Substitutions in a nanobody directed at a glycosyl hydrolase 115 C-terminal domain-containing protein

The starting design was a 124-residue nanobody modelled against a largely β-stranded surface of a glycosyl hydrolase 115 C-terminal domain-containing protein from Clostridiaceae. All structures and binding outcomes described here were computed, and none was measured. Residues are numbered sequentially along each chain, not by an antibody scheme.

Target sequence: MDVAIKFPICNIIACEDIAINSEQKMYICNPFTGSSGKIMKRFFTYTVIQGIPNGEQIFKIQLLDSGNKLVKQTDETKVKVEENLIRAKTQWTNIMFQQSGEHSLRVLLKCNNFFEVIGSSNLYIK

Starting nanobody: QVQLVESGGGLVQAGGSLRLSCAASRRDYAFYATAWFRQAPGKEREFVAKIYSYGGITTYGDSVKGRFTISRDNAEYLVYLQMDSLKPEDTAVYYCAALVKASRTTSSSRFDYWGQGTQVTVSS

In CDR1, Y29 and the backbone of A30 hydrogen-bonded to target N68 and R106, respectively, while Y32 lay against target F7, V117 and I118. In CDR2, Y52, Y54 and I57 gathered around target F7, with Y54 extending to target P8, L109, C111 and I118. In CDR3, the backbones of V100 and A102 bonded to target R106 and S120, and K101 formed a salt bridge with target E102. From the framework, R72 paired with target E116, and N74 and Y77 touched target F114. Each candidate was built on, and compared with, the best design so far, called the working design.

Y32L/R104V was a far poorer predicted binder. Nanobody Y32 had covered the hydrophobic target residues F7, V117 and I118, whereas R104 in CDR3 had only grazed F7. The candidate could not be placed reliably on the target. Leucine may be unable to replace the broad aromatic face of tyrosine, although the two substitutions were not separated.

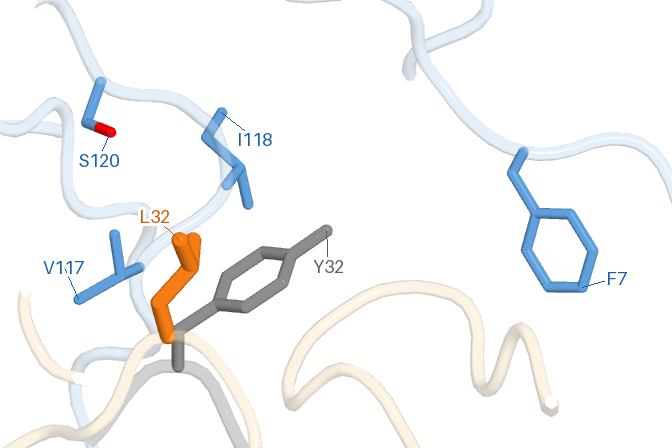
Y32L is shown with target F7, V117, I118 and S120, with the old side chain in gray, the new one in orange and target residues in blue. Here and below, any dashes link polar atoms that lie close in one sampled model; the text goes by what most predictions agree on, which may be fewer bonds.

V100F/K101R, in CDR3, greatly reduced predicted binding. F100 kept the backbone bond to target R106 but rested on target L64 and N68 instead of N68 and R106. R101 preserved the salt bridge to target E102 and added hydrogen bonds to that residue's backbone and to target N122. Elsewhere, nanobody Y29 lost its bond to target N68 and nanobody Y77 left target F114, suggesting that the bulkier pair disturbed the wider fit.

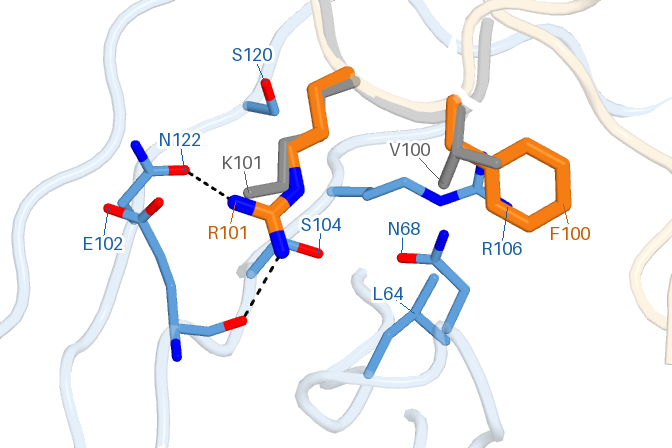
V100F and K101R are shown with target L64, N68, E102, S104, R106, S120 and N122.

Y52F left predicted binding essentially unchanged and was not adopted. Either ring at this CDR2 position lay against target F7, so the hydroxyl appeared dispensable. Nearby, nanobody G55 lost its backbone bond to target E116, while Y54 came into contact with that glutamate.

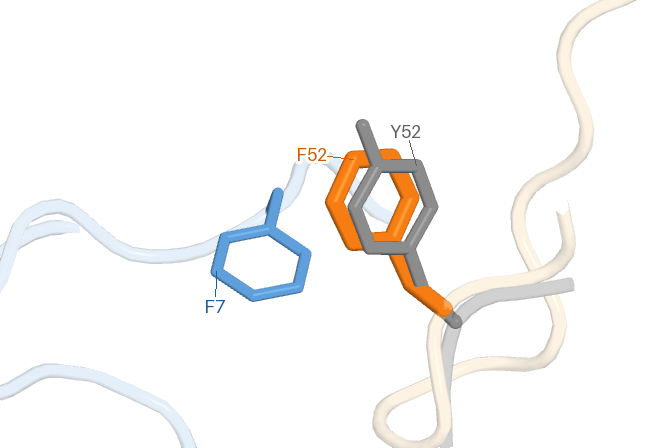
Y52F is shown beside target F7.

Y32Q/G55Y produced a large predicted loss. It put a polar amide where Y32 had met target F7, V117 and I118, and a bulky ring on a CDR2 glycine whose backbone had bonded to target E116. No dependable binding geometry emerged. Lost hydrophobic cover or a strained loop could each have been responsible.

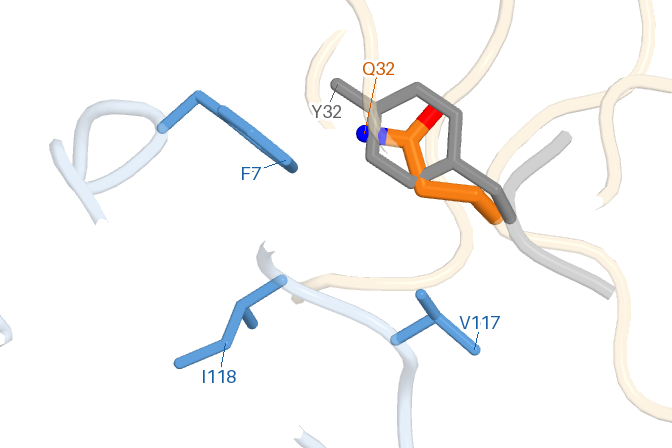
Y32Q is shown with target F7, V117 and I118.

A30G/T106V was expected to enhance affinity and became the working design. G30 retained the backbone bond to target R106, and neither threonine nor valine at nanobody position 106, in CDR3, made a persistent contact. Nanobody F31 gained a backbone-to-backbone bond with target V117, and Y77 bonded to target E116, while the Y54 and G55 backbones released E116. Removing the methyl group may have let CDR1 settle against the target strand, though T106V could also have contributed.

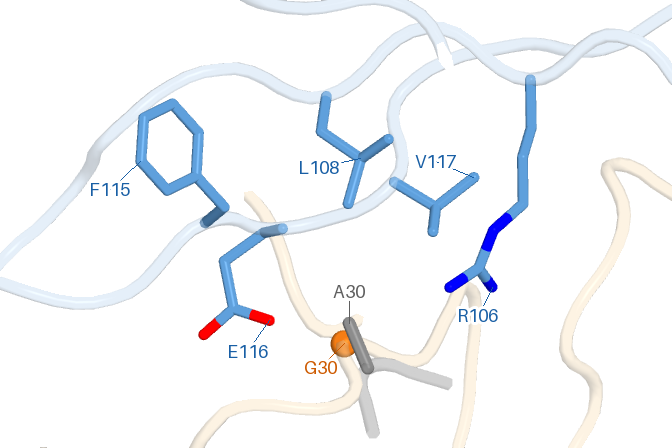
A30G is shown with target R106, L108, F115, E116 and V117.

With Y29Q, predicted affinity was much lower. The CDR1 tyrosine had bonded to the backbone of target N68 and, through its own backbone, to target R106. Glutamine merely brushed these residues and target L64. The bonds from nanobody F31 to target V117 and from Y77 to target E116 also disappeared, implying that the long, rigid tyrosine helped position the loop.

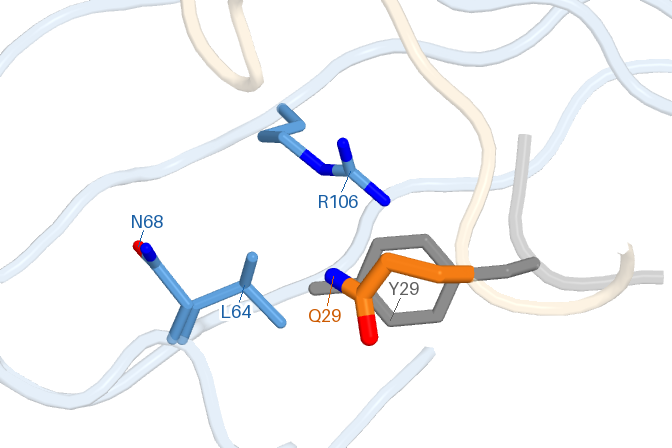
Y29Q is shown with target L64, N68 and R106.

A102I sharply reduced predicted binding. The CDR3 alanine had sat against target G119 and S120, with its backbone bonded to S120, and the isoleucine variant yielded no reliable model of the complex. Such a close approach to a strand probably left too little room for a larger, β-branched side chain.

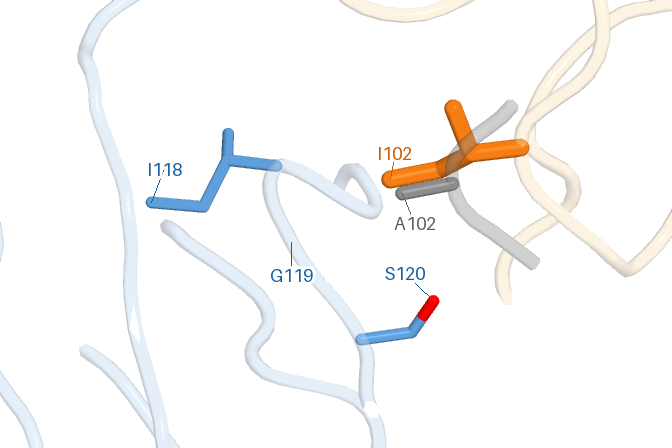
A102I is shown with target I118, G119 and S120.

Y29R/S53L was a much poorer predicted binder. R29 made no lasting contact, forfeiting the tyrosine's bonds to target N68 and R106, and nanobody V100 also lost touch with N68. In CDR2, L53 lay against target E116 as serine had. The lost CDR1 bonds offered a plausible explanation, but placing a hydrophobic leucine beside a carboxylate may have added to the cost.

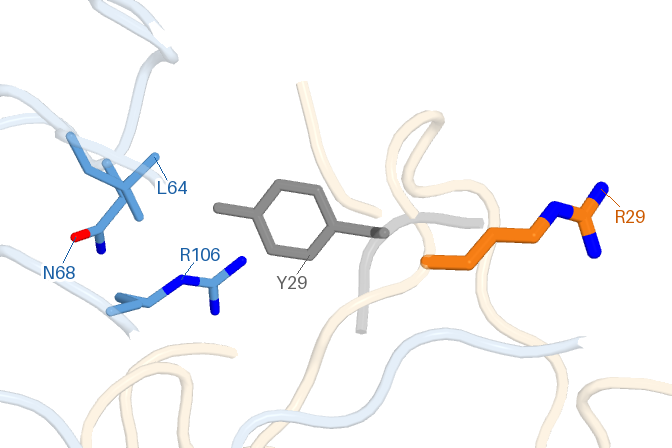
Y29R is shown with target L64, N68 and R106.

G30L/S53Q was expected to reduce affinity greatly. It enlarged both the glycine whose backbone bonded to target R106 and the serine adjoining target E116. The resulting placement was too uncertain for new contacts to be assigned, so crowding at either site remained a conjecture.

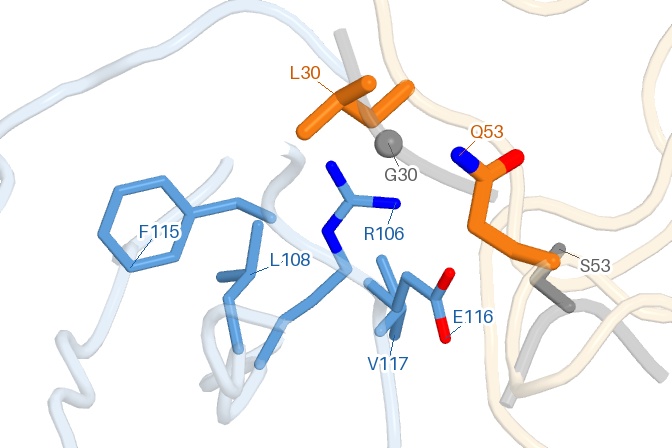
G30L and S53Q are shown with target R106, L108, F115, E116 and V117.

R27Y/Y29D, in CDR1, gave a large predicted loss. Y27 did not maintain the arginine's contact with target F114. D29 exchanged the bonds to target N68 and R106 for a salt bridge with target K60, a hydrogen bond to Q62 and contact with L108. Nanobody F31 lost its bond to target V117, so the new partners may have drawn the loop out of position.

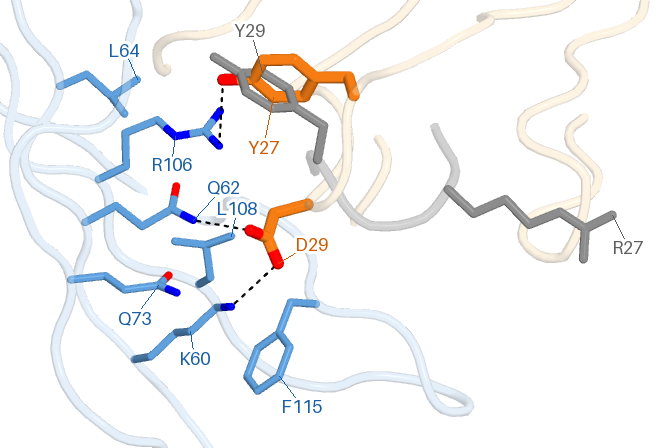
R27Y and Y29D are shown with target K60, Q62, L64, Q73, R106, L108 and F115.

G30V lowered predicted affinity substantially. Valine kept the backbone bond to target R106 and added hydrophobic contact with target L108 and V117, while nanobody S53 and G55 gained bonds to target V117 and E116. However, nanobody F31 and Y77 lost their bonds to those same residues, and Y54 left target L109. The side chain seemed to act as a wedge, adding local contact at the expense of backbone pairing.

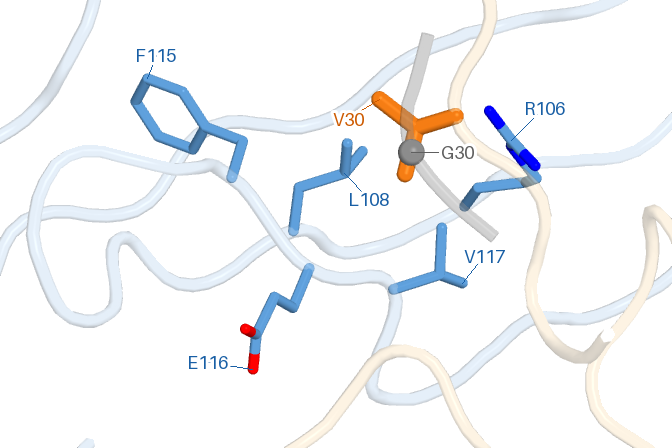
G30V is shown with target R106, L108, F115, E116 and V117.

For G30S/I57F, predicted binding was strongly reduced. S30 kept the bond to target R106 and added one to the backbone of target F115. In CDR2, F57 reached target I5 as well as K6 and F7, which isoleucine already touched. As with valine at position 30, the bonds from nanobody F31 and Y77 to target V117 and E116 were lost. Even serine may have been too large, although the phenylalanine's share was unresolved.

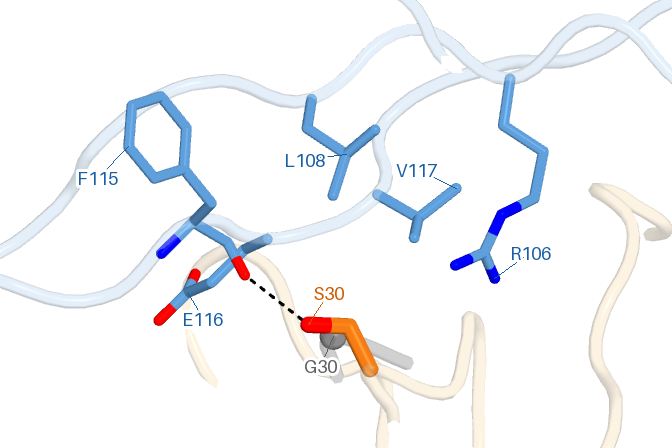
G30S is shown with target R106, L108, F115, E116 and V117.

R110K improved predicted binding and was carried forward alongside A30G/T106V. Neither arginine nor lysine at this CDR3 position engaged the target consistently, and the positive charge was conserved. The contacts did not explain the gain.

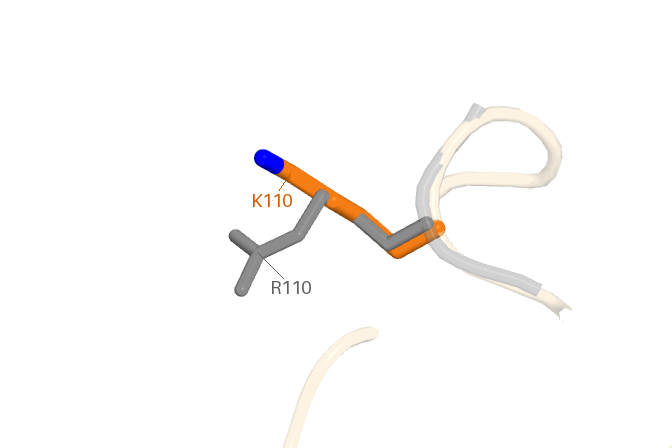
R110K is shown, with no target residue near enough to be drawn.

G30Y/S53A was a far poorer predicted binder. Y30 retained the backbone bond to target R106 and laid its ring against target L108 and F115, while A53 still touched target E116. The surrounding CDR1 residues R27, Y29 and F31 lost their respective interactions with target F114, R106 and V117, consistent with bulk at position 30 displacing the loop.

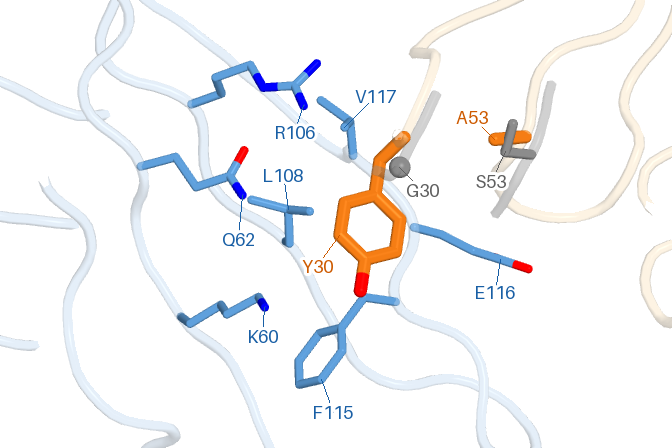
G30Y and S53A are shown with target K60, Q62, R106, L108, F115, E116 and V117.

R27M/I57M was expected to reduce affinity. M27 preserved the contact with target F114 but lacked the arginine's charge, and M57 touched target F7 without reaching K6 as isoleucine had. These modest differences did not reveal which substitution was responsible.

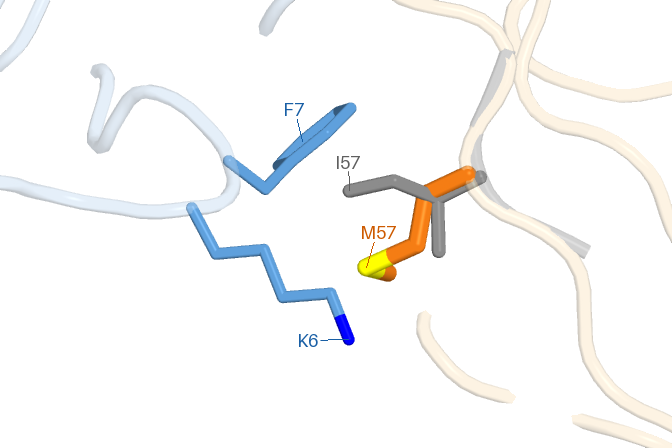
I57M is shown with target K6 and F7.

G30A/Y52I resulted in a predicted loss. The restored alanine still bonded through its backbone to target R106, and I52 met target F7 in place of the aromatic ring. Nanobody R27, Y29 and F31 again lost their interactions with target F114, R106 and V117. This fitted a preference for glycine at position 30, though removing the ring at position 52 may also have mattered.

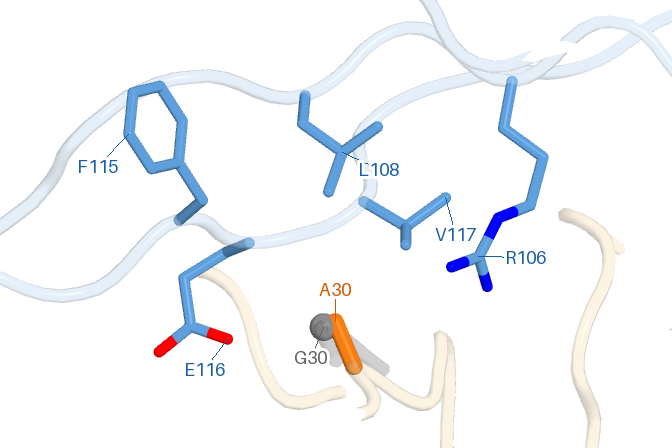
G30A is shown with target R106, L108, F115, E116 and V117.

Predicted affinity was lower for Y54F/A102S. F54 kept the tyrosine's contacts with target P8, L109, C111 and I118 and added target I52. S102 retained the backbone bond to target S120 but replaced the alanine's packing against that residue with further hydrogen bonds. These may not have repaid the cost of stripping water from the serine hydroxyl, although neither substitution was examined alone.

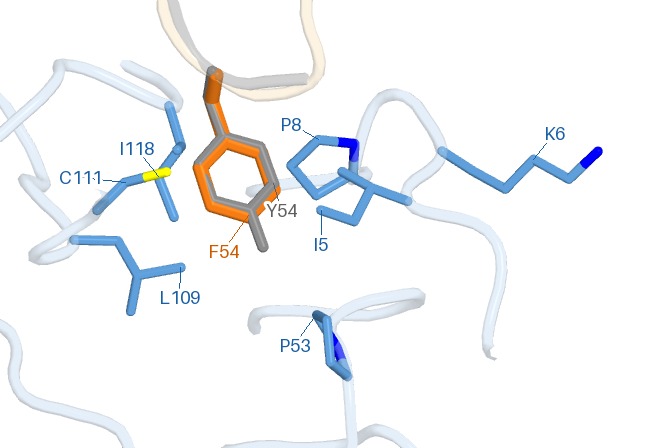
Y54F is shown with target I5, K6, P8, P53, L109, C111 and I118.

T34K/I57L was a better predicted binder and became the working design. Position 34 in CDR1 had no stable target contact before or after, and L57 gave up the isoleucine's contacts with target K6 and F7. Nanobody Y54 regained target F7 and the F31 backbone acquired a bond to target E116, while framework R72 lost its salt bridge to E116. The benefit was therefore probably indirect, perhaps through a resettling of the loops, and could not be assigned to either substitution.

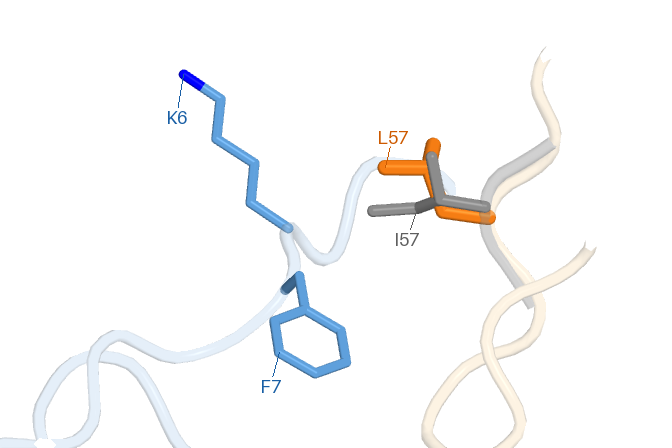
I57L is shown with target K6 and F7.

The best design overall thus carried A30G/T34K/I57L/T106V/R110K. Its predicted affinity was much higher than that of the starting nanobody, and its interface was modelled with confidence.

Final nanobody: QVQLVESGGGLVQAGGSLRLSCAASRRDYGFYAKAWFRQAPGKEREFVAKIYSYGGLTTYGDSVKGRFTISRDNAEYLVYLQMDSLKPEDTAVYYCAALVKASRTVSSSKFDYWGQGTQVTVSS

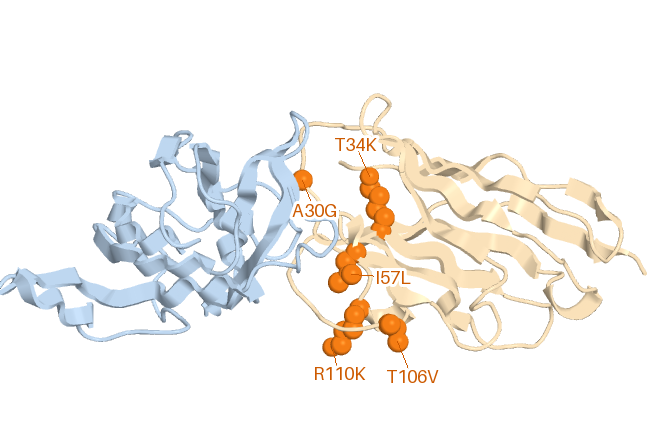
The whole final complex is shown with the target in pale blue, the nanobody in pale orange and the side chains that differ from the start as orange spheres.

Taken together, the predictions favored a binder whose backbone lay close to the target's strands, with Y29, G30 and V100 bonding to target R106, F31 to target E116 and V117, and A102 to target S120. Glycine was preferred at nanobody position 30 and alanine at 102, apparently because they permitted this approach. Tyrosine was favored at position 29, where it reached the backbone of target N68. Aromatic residues at nanobody positions 32, 52 and 54 covered the hydrophobic patch around target F7 and I118, with phenylalanine serving about as well as tyrosine at 52. Nanobody K101 supplied a positive charge for target E102, the small polar S53 adjoined target E116, and framework Y77 engaged target F114 and E116, although none of these was varied alone.

The predictions argued against enlarging nanobody positions 30 and 102 or replacing Y29. On the weaker evidence of paired substitutions, they also disfavored removing the ring at 32 or adding bulk at 100 and 101. New side-chain contacts did not raise predicted affinity when the backbone pairing of nanobody F31 with target V117 was lost. The favored changes instead left the main contact side chains in place, trimming position 30 and otherwise altering residues at or beyond the edge of the interface.